Client: Our target is a polyketide cyclase/dehydrase from Alteromonadaceae: MNALSAGLVPAMVISLSAHAEVKGIGEYGFIIENRVQVATSPEVSWSALVNDVGKWWPGDHSWFGKAENFSIAASAGGCFCEISGENQVQHMQVEVVQPPGLLRMTGGLGPLQSMGLYGALDWKLSGTDTGTEIVLTYKVHGFNPEGFKELAPIVDHVQGLQLGGLKDYLSADGPTK

The starting antibody Fv is: VH: EVKLLESGPGLVAPSESLSITCTISGFTSTDNDYSWIRQPPGKGLEWLGVIKEFGQTYFNSLFKSRLSITRDNSKSQVFLEMDSLQTDDTAMYYCAKSLVIPIIGYWGQGTSVTVSS VL: EIVMTQSPKFMSTSIGDRVNITCKATQNIEDIVTWYQQKPGQSPQALIFLAEFLATGVPARFTGSGSGTDFTLTINNVKSEDLADYFCLQESEFPQTFGSGTKLEIK

Co-folded model of the target and the binder:
């Protein structure tokens, strides 16, 4: 008999916001995926993703302390950047922009950059009957002498929080926006 | 493999200041967050504070007025300073490195600090 | 700030037994809990991170479970080398906070 029958099984508590999954771990990389559902159209969701990152990115997931320092230049070759005075970082480079459905960026996000790890990060937005499904997939490769068994679930969790920030932002704007 | 080594004064007189240096060595391609933790003799672990890769700090509220945490990334060093020490500040002091924020994965060996006249 | 209530404070057990150590958070911290083992005279070492993932080099007889506010470290088939203090740590928000610890003794 497992704990799921212990009265903690209300339908609303099944890890809906935690559609996080380590899809695979290999010797030279890993693939992770995070999913959310939002009530906003693909076009509204896309605009929030690319134009409002400074309003929804978790502030404690920043190098310089403030989410407002983040921006995405949504064009091929553009920067996913954080800038605070003279301090700057390119977190990722924009490679593909197909509004409203695909944003692909490349690089090592956050601490992965200095570890020399690299990958493709896809934001895929698909219309649904009730709004939009947003799927965030990161395919990372490189050499890490400690392997990826510990790192992959951590990166997956952190990206779930980042995608959750977008979901919360889209919900918090309420019915009129 | 990453290694952390704390270096401190050992013995400190009451009302004086404590300064501890954590030196990070080994394969350290990541510039993650570093935490300070202490353990009084025979007692549990007390989280003191953290310094993030580019210098932002957060402190335990009980110690905030007395603590300073700084870092020098060019030397791979993190510093803890604590003012106005009393005998109940006697403890083993550890530095620790996060794997990815906020998860603490690596601990130093610790350095013993005794506060006594 | 989040308080982690850890129990039991002390446990005496026999080799081969199964041991459960619990931590309860004062608010939802999802799965952002790490369990540490501190053997006598040593620094703490990570056992389980994100409530359930085994740290490198840790024997499979250690398992972690829970989410939200209630978390459990389980030691199956206790061995003499498991004599240690055990701590949980919530890492969901700053200030990070430890449980008070559990001293495990082997009869």
């Amino acid at each position: 008999m497992n704990a799921l029958s212990a009265g903690l099984v209300p339908a609303m508590v099944i890890s809906l916001s935690a559609h996080a999954e380590v899809k695979g771990i290999g010797e030279y990389g890993f693939i992770i995926e995070n999913r959310v559902q939002v009530a906003t159209s693909p076009e509204v969701s896309w605009s929030a993703l690319v134009n409002d990152v400074g309003k929804w990115w978790p502030g404690d997931h920043s190098w310089f302390g403030k989410a407002e320092n983040f921006s995405i230049a949504a064009s091929a070759g553009g920067c996913f950047c954080e800038i605070s005075g003279e301090n700057q970082v390119q977190h990722m480079q924009v490679e593909v922009v197909q509004p409203p459905g695909l944003l692909r960026m490349t690089g090592g996000l956050g601490p992965l950059q200095s570890m020399g790890l690299y990958g493709a990060l896809d934001w895929k937005l698909s219309g649904t009957d009730t709004g939009t499904e947003i799927v965030l997939t990161y395919k990372v490769h490189g050499f890490n002498p400690e392997g990826f068994k510990e790192l992959a679930p951590i990166v997956d969790h952190v990206q779930g929080l980042q995608l959750g920030g977008l979901k919360d932002y889209l919900s918090a704007d309420g019915p009129t926006k | 493999e990453v290694k952390l080594l704390e270096s401190g004064p050992g013995l400190v007189a009451p009302s004086e200041s404590l300064s501890i240096t954590c030196t990070i060595s080994g394969f350290t391609s990541t510039d993650n967050d570093y935490s300070w933790i202490r353990q009084p003799p025979g007692k549990g672990l007390e989280w003191l504070g953290v310094i993030k890769e580019f210098g932002q700090t957060y402190f335990n509220s009980l110690f905030k007025s007395r603590l300073s945490i700084t870092r020098d990334n060019s030397k791979s060093q993190v510093f803890l300073e604590m003012d106005s020490l009393q005998t109940d500040d006697t403890a083993m002091y550890y530095c620790a490195k996060s794997l990815v924020i906020p998860i603490i994965g690596y601990w130093g060996q610790g350095t013993s600090v005794t506060v006594s006249s | 700030e989040i308080v982690m209530t850890q129990s039991p404070k002390f446990m005496s057990t026999s080799i081969g037994d199964r041991v459960n150590i619990t931590c309860k958070a004062t608010q939802n911290i999802e799965d952002i809990v790490t369990w540490y083992q501190q053997k006598p005279g040593q620094s703490p070492q990570a056992l389980i991170f994100l409530a359930e993932f085994l740290a490198t080099g840790v024997p499979a007889r250690f398992t972690g479970s829970g989410s939200g506010t209630d978390f459990t470290l389980t030691i199956n088939n206790v061995k003499s080398e498991d004599l240690a203090d055990y701590f949980c740590l919530q890492e969901s928000e700053f200030p990070q906070t430890f449980g008070s610890g559990t001293k495990l003794e082997i009869k």

How does it sit?

Consultant: All structures and binding changes here are computed predictions, not laboratory measurements. Binder residues carry HC or LC, for heavy or light chain, and are numbered sequentially along each; unprefixed residues are the target's.

HC L99, HC V100 and HC I103 in CDR-H3 gather around I154 on a target helix. LC I32, LC F49, LC L50 and LC F53 line that helix from E150 to H157, and LC T56 hydrogen-bonds to E150. On the target's loops, HC F54 meets W63, HC K52 bonds to the D60 backbone, and HC Y106 bonds to E146.

Client: Take HC F to T at position 54, HC Q to N at position 56 and LC L to T at position 50. Does binding strengthen or weaken?

Consultant: It is predicted to weaken sharply, with no reliable pose. The smaller, polar threonines may sacrifice HC F54's packing against W63 and LC L50's against I154 and H157. HC Q56 only grazes G65 to begin with.

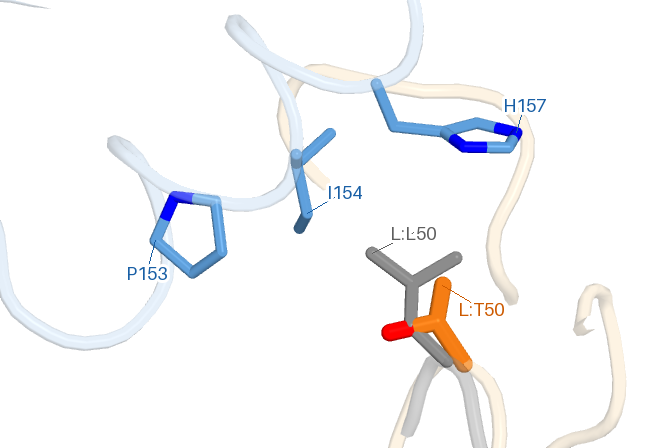
LC L to T at position 50, overlaid on the earlier pose near P153, I154 and H157, with the old side chain gray, the new orange and the target blue. Here and below, any dashes link polar atoms that lie close in one sampled model; the text counts only contacts that most of the models share.

Client: Should I prioritize HC S to I at position 29 with HC F to Y at position 54?

Consultant: No, predicted binding falls steeply, and the placement is uncertain. Tyrosine adds a hydroxyl to the ring against W63, and isoleucine adds bulk near S114; either could be responsible.

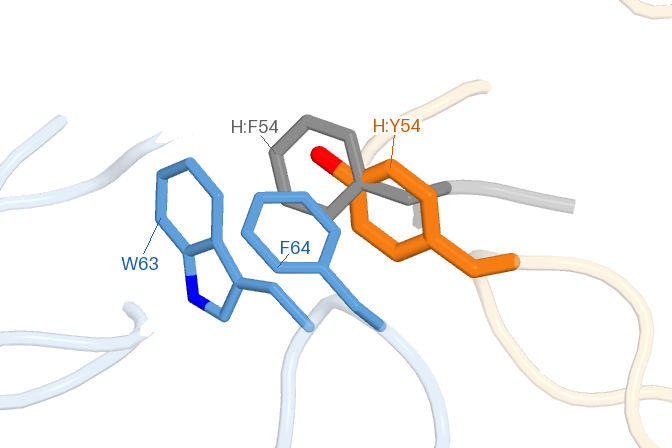
HC F to Y at position 54, with W63 and F64.

Client: Which way does binding move with LC F to P at position 49 and LC L to R at position 54?

Consultant: Far downward in the prediction, without a settled pose. LC L54 has no steady contact, but framework residue LC F49 rests against E150, P153 and I154, so losing its ring seems the likelier cause.

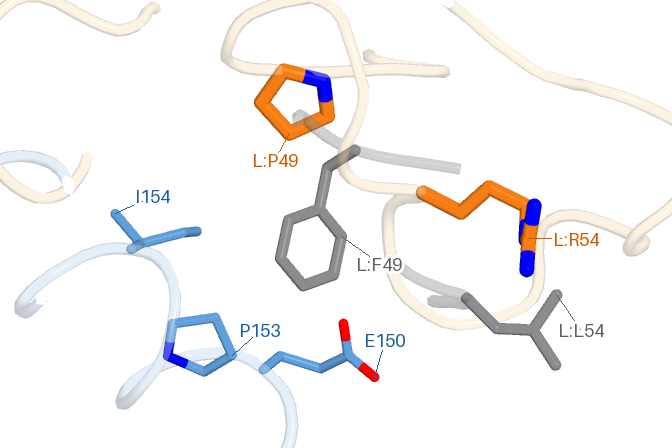
LC F to P at position 49 and L to R at position 54, with E150, P153 and I154.

Client: Does a mutant with HC S to R at position 29, LC F to W at position 49 and LC F to K at position 53 retain less affinity?

Consultant: Yes, it is expected to retain less, and its contacts are unresolved. Tryptophan may crowd the helix, while lysine removes an aromatic partner for P153. Arginine near S114 could also contribute.

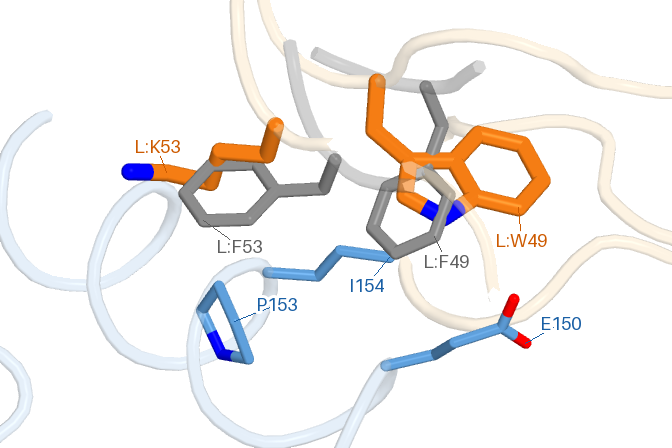
LC F to W at position 49 and F to K at position 53, with E150, P153 and I154.

Client: Would LC F to M at position 49 alone improve our hit?

Consultant: No, it is a large predicted setback, with no dependable pose. Methionine is hydrophobic too, which suggests that the helix needs phenylalanine's flat, rigid shape.

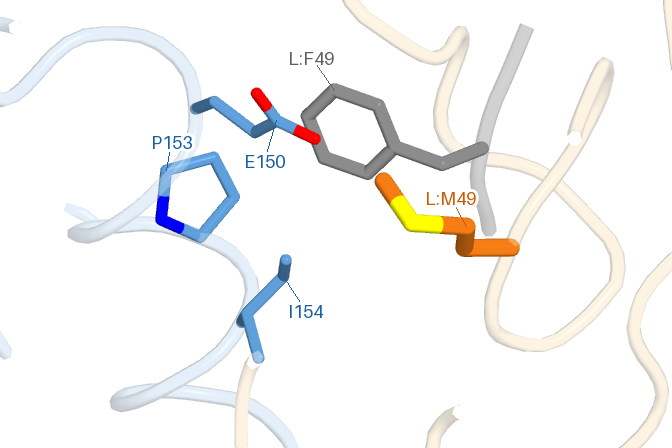
LC F to M at position 49, with E150, P153 and I154.

Client: Do HC F to Y at position 54, HC V to K at position 100 and LC E to F at position 30 cost us anything?

Consultant: Yes, much of the predicted binding, along with a trustworthy pose. HC V100 lies against nonpolar P111 and I154, where burying a charge is probably costly. The mutations beside W63 and L161 could share the blame.

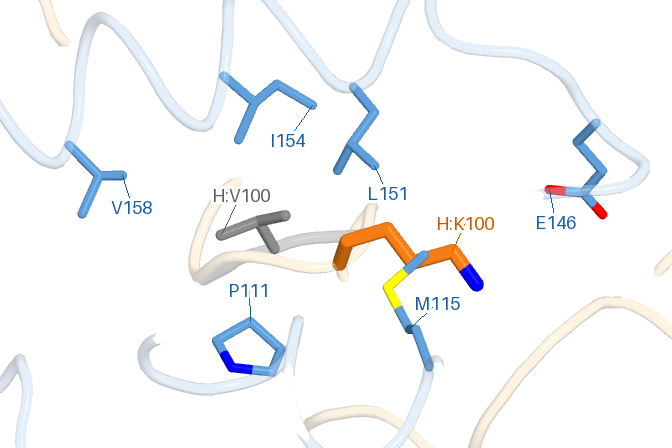
HC V to K at position 100, with P111, L151, I154 and V158.

Client: Does HC I to V at position 103 with HC Y to I at position 106 strengthen or weaken binding?

Consultant: Neither; predicted binding stays about the same. Valine still reaches I154, and HC Y106's lost hydrogen bond to E146 appears dispensable. The starting design remains the incumbent.

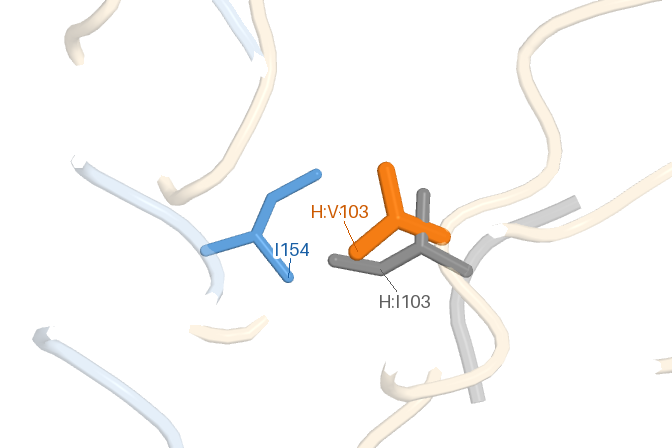
HC I to V at position 103, with I154.

Client: Is HC T to K at position 30 worth prioritizing?

Consultant: No, modelled binding falls, and no clear pose emerges. HC T30 has no steady target contact, so the contacts don't explain this.

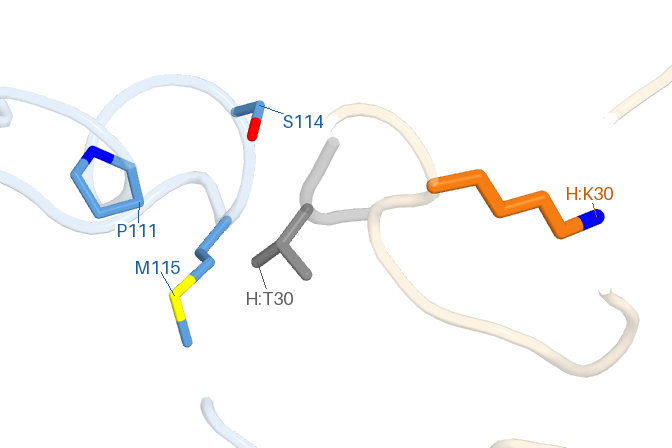
HC T to K at position 30, overlaid on the earlier pose near P111, S114 and M115.

Client: What is the direction for HC V to Y at position 100 with HC I to E at position 101?

Consultant: Upward: predicted binding improves, making this the incumbent. Tyrosine keeps valine's contacts with P111 and I154 and adds L112, L151, V155 and V158, apparently filling a hydrophobic pocket. HC residue 101 merely goes from brushing V158 to brushing P111, though the mutations' effects aren't separated. The pose shifts, parting HC Y106 from E146 and LC F49 from P153.

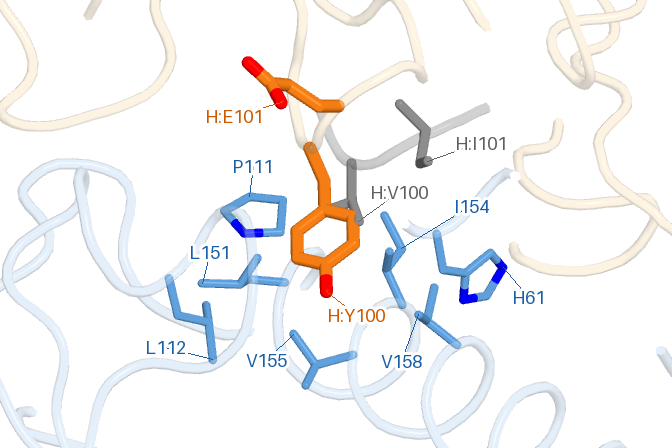
HC V to Y at position 100 and I to E at position 101, with P111, L112, L151, I154, V155 and V158.

Client: Does HC S to N at position 29 with HC Q to V at position 56 leave less affinity than the incumbent has?

Consultant: No, this mutant is predicted to hold more, and both mutations carry forward. Where serine only skims S114 and M115, the longer asparagine packs against both and hydrogen-bonds to S114. As the pose shifts, valine finds a nonpolar partner in F64, where glutamine has no steady contact. Either could help.

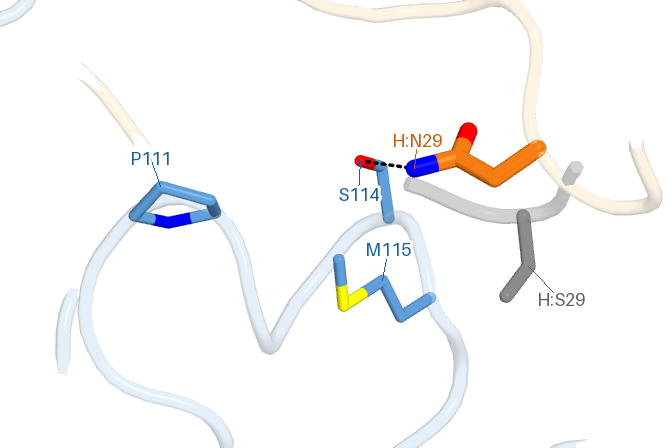
HC S to N at position 29, with the old binder overlaid on the new pose near P111, S114 and M115.

Client: Would adding LC E to P at position 30 improve our hit?

Consultant: Yes, a computed improvement, and the new incumbent. Glutamate hardly reaches L161, whereas proline's nonpolar ring settles against it, plausibly a better match. LC L50 also gains P153, although LC D31 loses a hydrogen bond to H157.

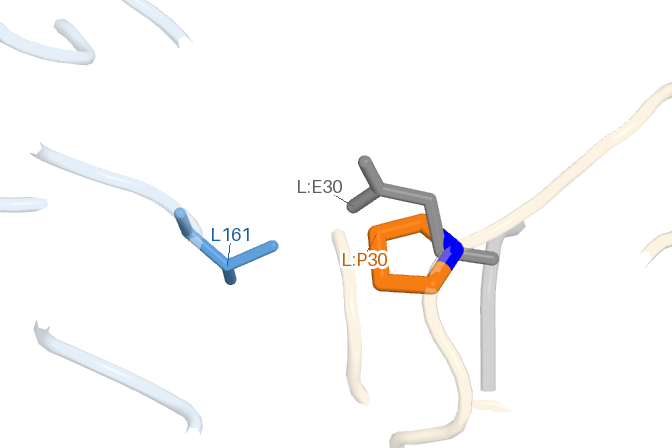
LC E to P at position 30, with L161.

Client: Is there a cost to HC K to S at position 52, HC Y to F at position 100 and LC F to L at position 49?

Consultant: Yes, a heavy predicted loss, leaving no credible pose. The mutant gives up the lysine bonding to D60, the pocket tyrosine's hydroxyl and the ring against E150. The earlier methionine result suggests that losing this ring could suffice.

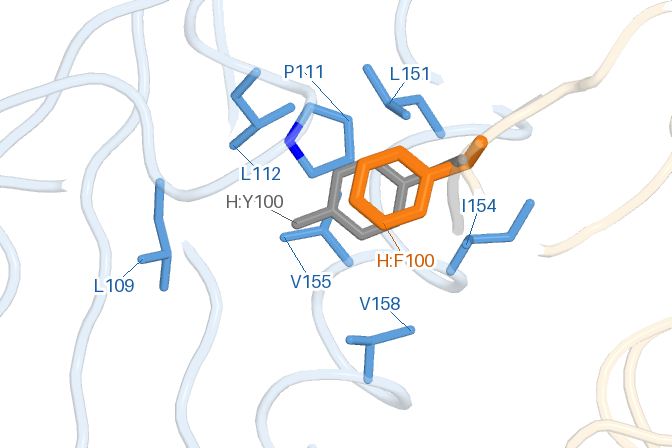
HC Y to F at position 100, with P111, L112, L151, I154, V155 and V158.

Client: Do HC T to S at position 28, HC G to L at position 105 and LC A to Y at position 55 strengthen or weaken binding?

Consultant: They are predicted to strengthen it, and all carry forward. Threonine only grazes P145 and E146; serine nestles against P145 and hydrogen-bonds to E146 through backbone and side chain. Leucine and tyrosine pack against E150, largely beyond the reach of glycine and alanine. HC L99 and HC P102 also gain helix contacts, so no single mutation earns the credit.

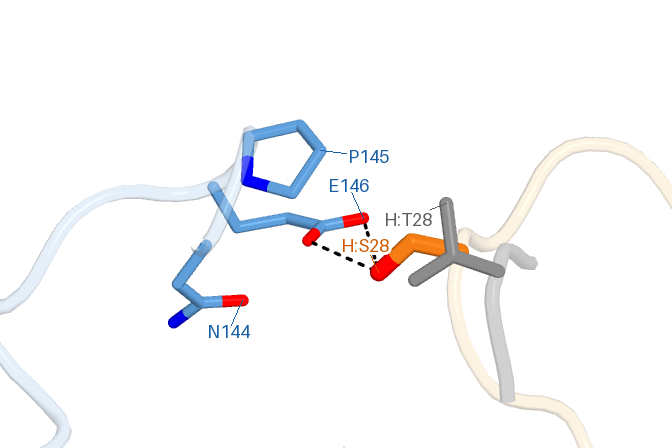
HC T to S at position 28, with N144, P145 and E146.

Client: Should I prioritize HC Y to M at position 100 with HC Y to L at position 106?

Consultant: No, predicted binding falls. Methionine keeps P111, I154 and V155 but misses L112, L151 and V158, probably underfilling the pocket. Leucine loses a faint contact with E146. HC S28 also releases P145 and E146, while HC F27 picks up P145 and HC K52 bonds to D60.

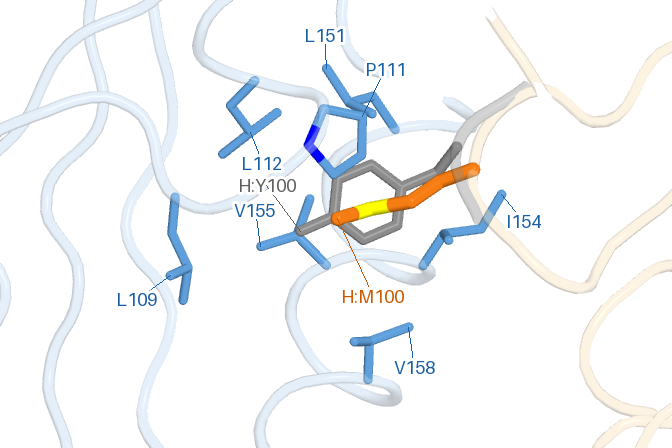
HC Y to M at position 100, with P111, L112, L151, I154, V155 and V158.

Client: Which design is best overall?

Consultant: The incumbent, predicted to bind far better than the start, with a confidently modelled interface: VH: EVKLLESGPGLVAPSESLSITCTISGFSNTDNDYSWIRQPPGKGLEWLGVIKEFGVTYFNSLFKSRLSITRDNSKSQVFLEMDSLQTDDTAMYYCAKSLYEPIILYWGQGTSVTVSS VL: EIVMTQSPKFMSTSIGDRVNITCKATQNIPDIVTWYQQKPGQSPQALIFLAEFLYTGVPARFTGSGSGTDFTLTINNVKSEDLADYFCLQESEFPQTFGSGTKLEIK

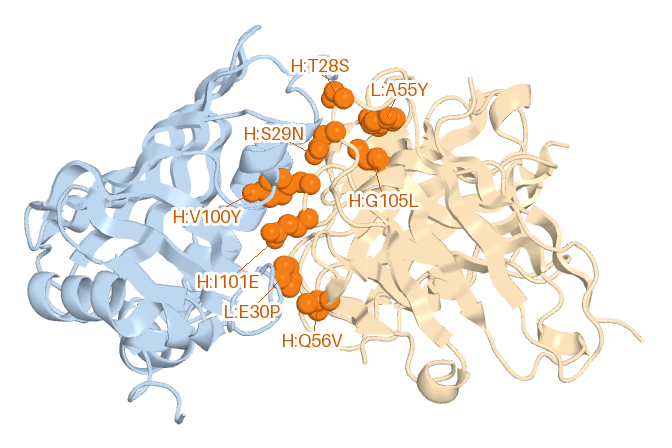
The final complex, with the target pale blue, the binder pale orange and mutated side chains as orange spheres.

Client: So what does this target want?

Consultant: The predictions favor hydrophobic cover around I154: a large aromatic, HC Y100, in the pocket beside P111, aliphatic neighbors such as HC L99 and LC L50, and the ring of LC F49. Around that core, they favor small hydrogen-bonding residues, HC S28 and HC N29, nonpolar HC V56 and LC P30, and bulk against E150 from HC L105 and LC Y55, though most of these are supported only in combination.

Avoid replacing LC F49 or putting lysine at HC position 30. On less direct evidence, keep HC F54 and avoid charged or slimmer side chains at HC position 100.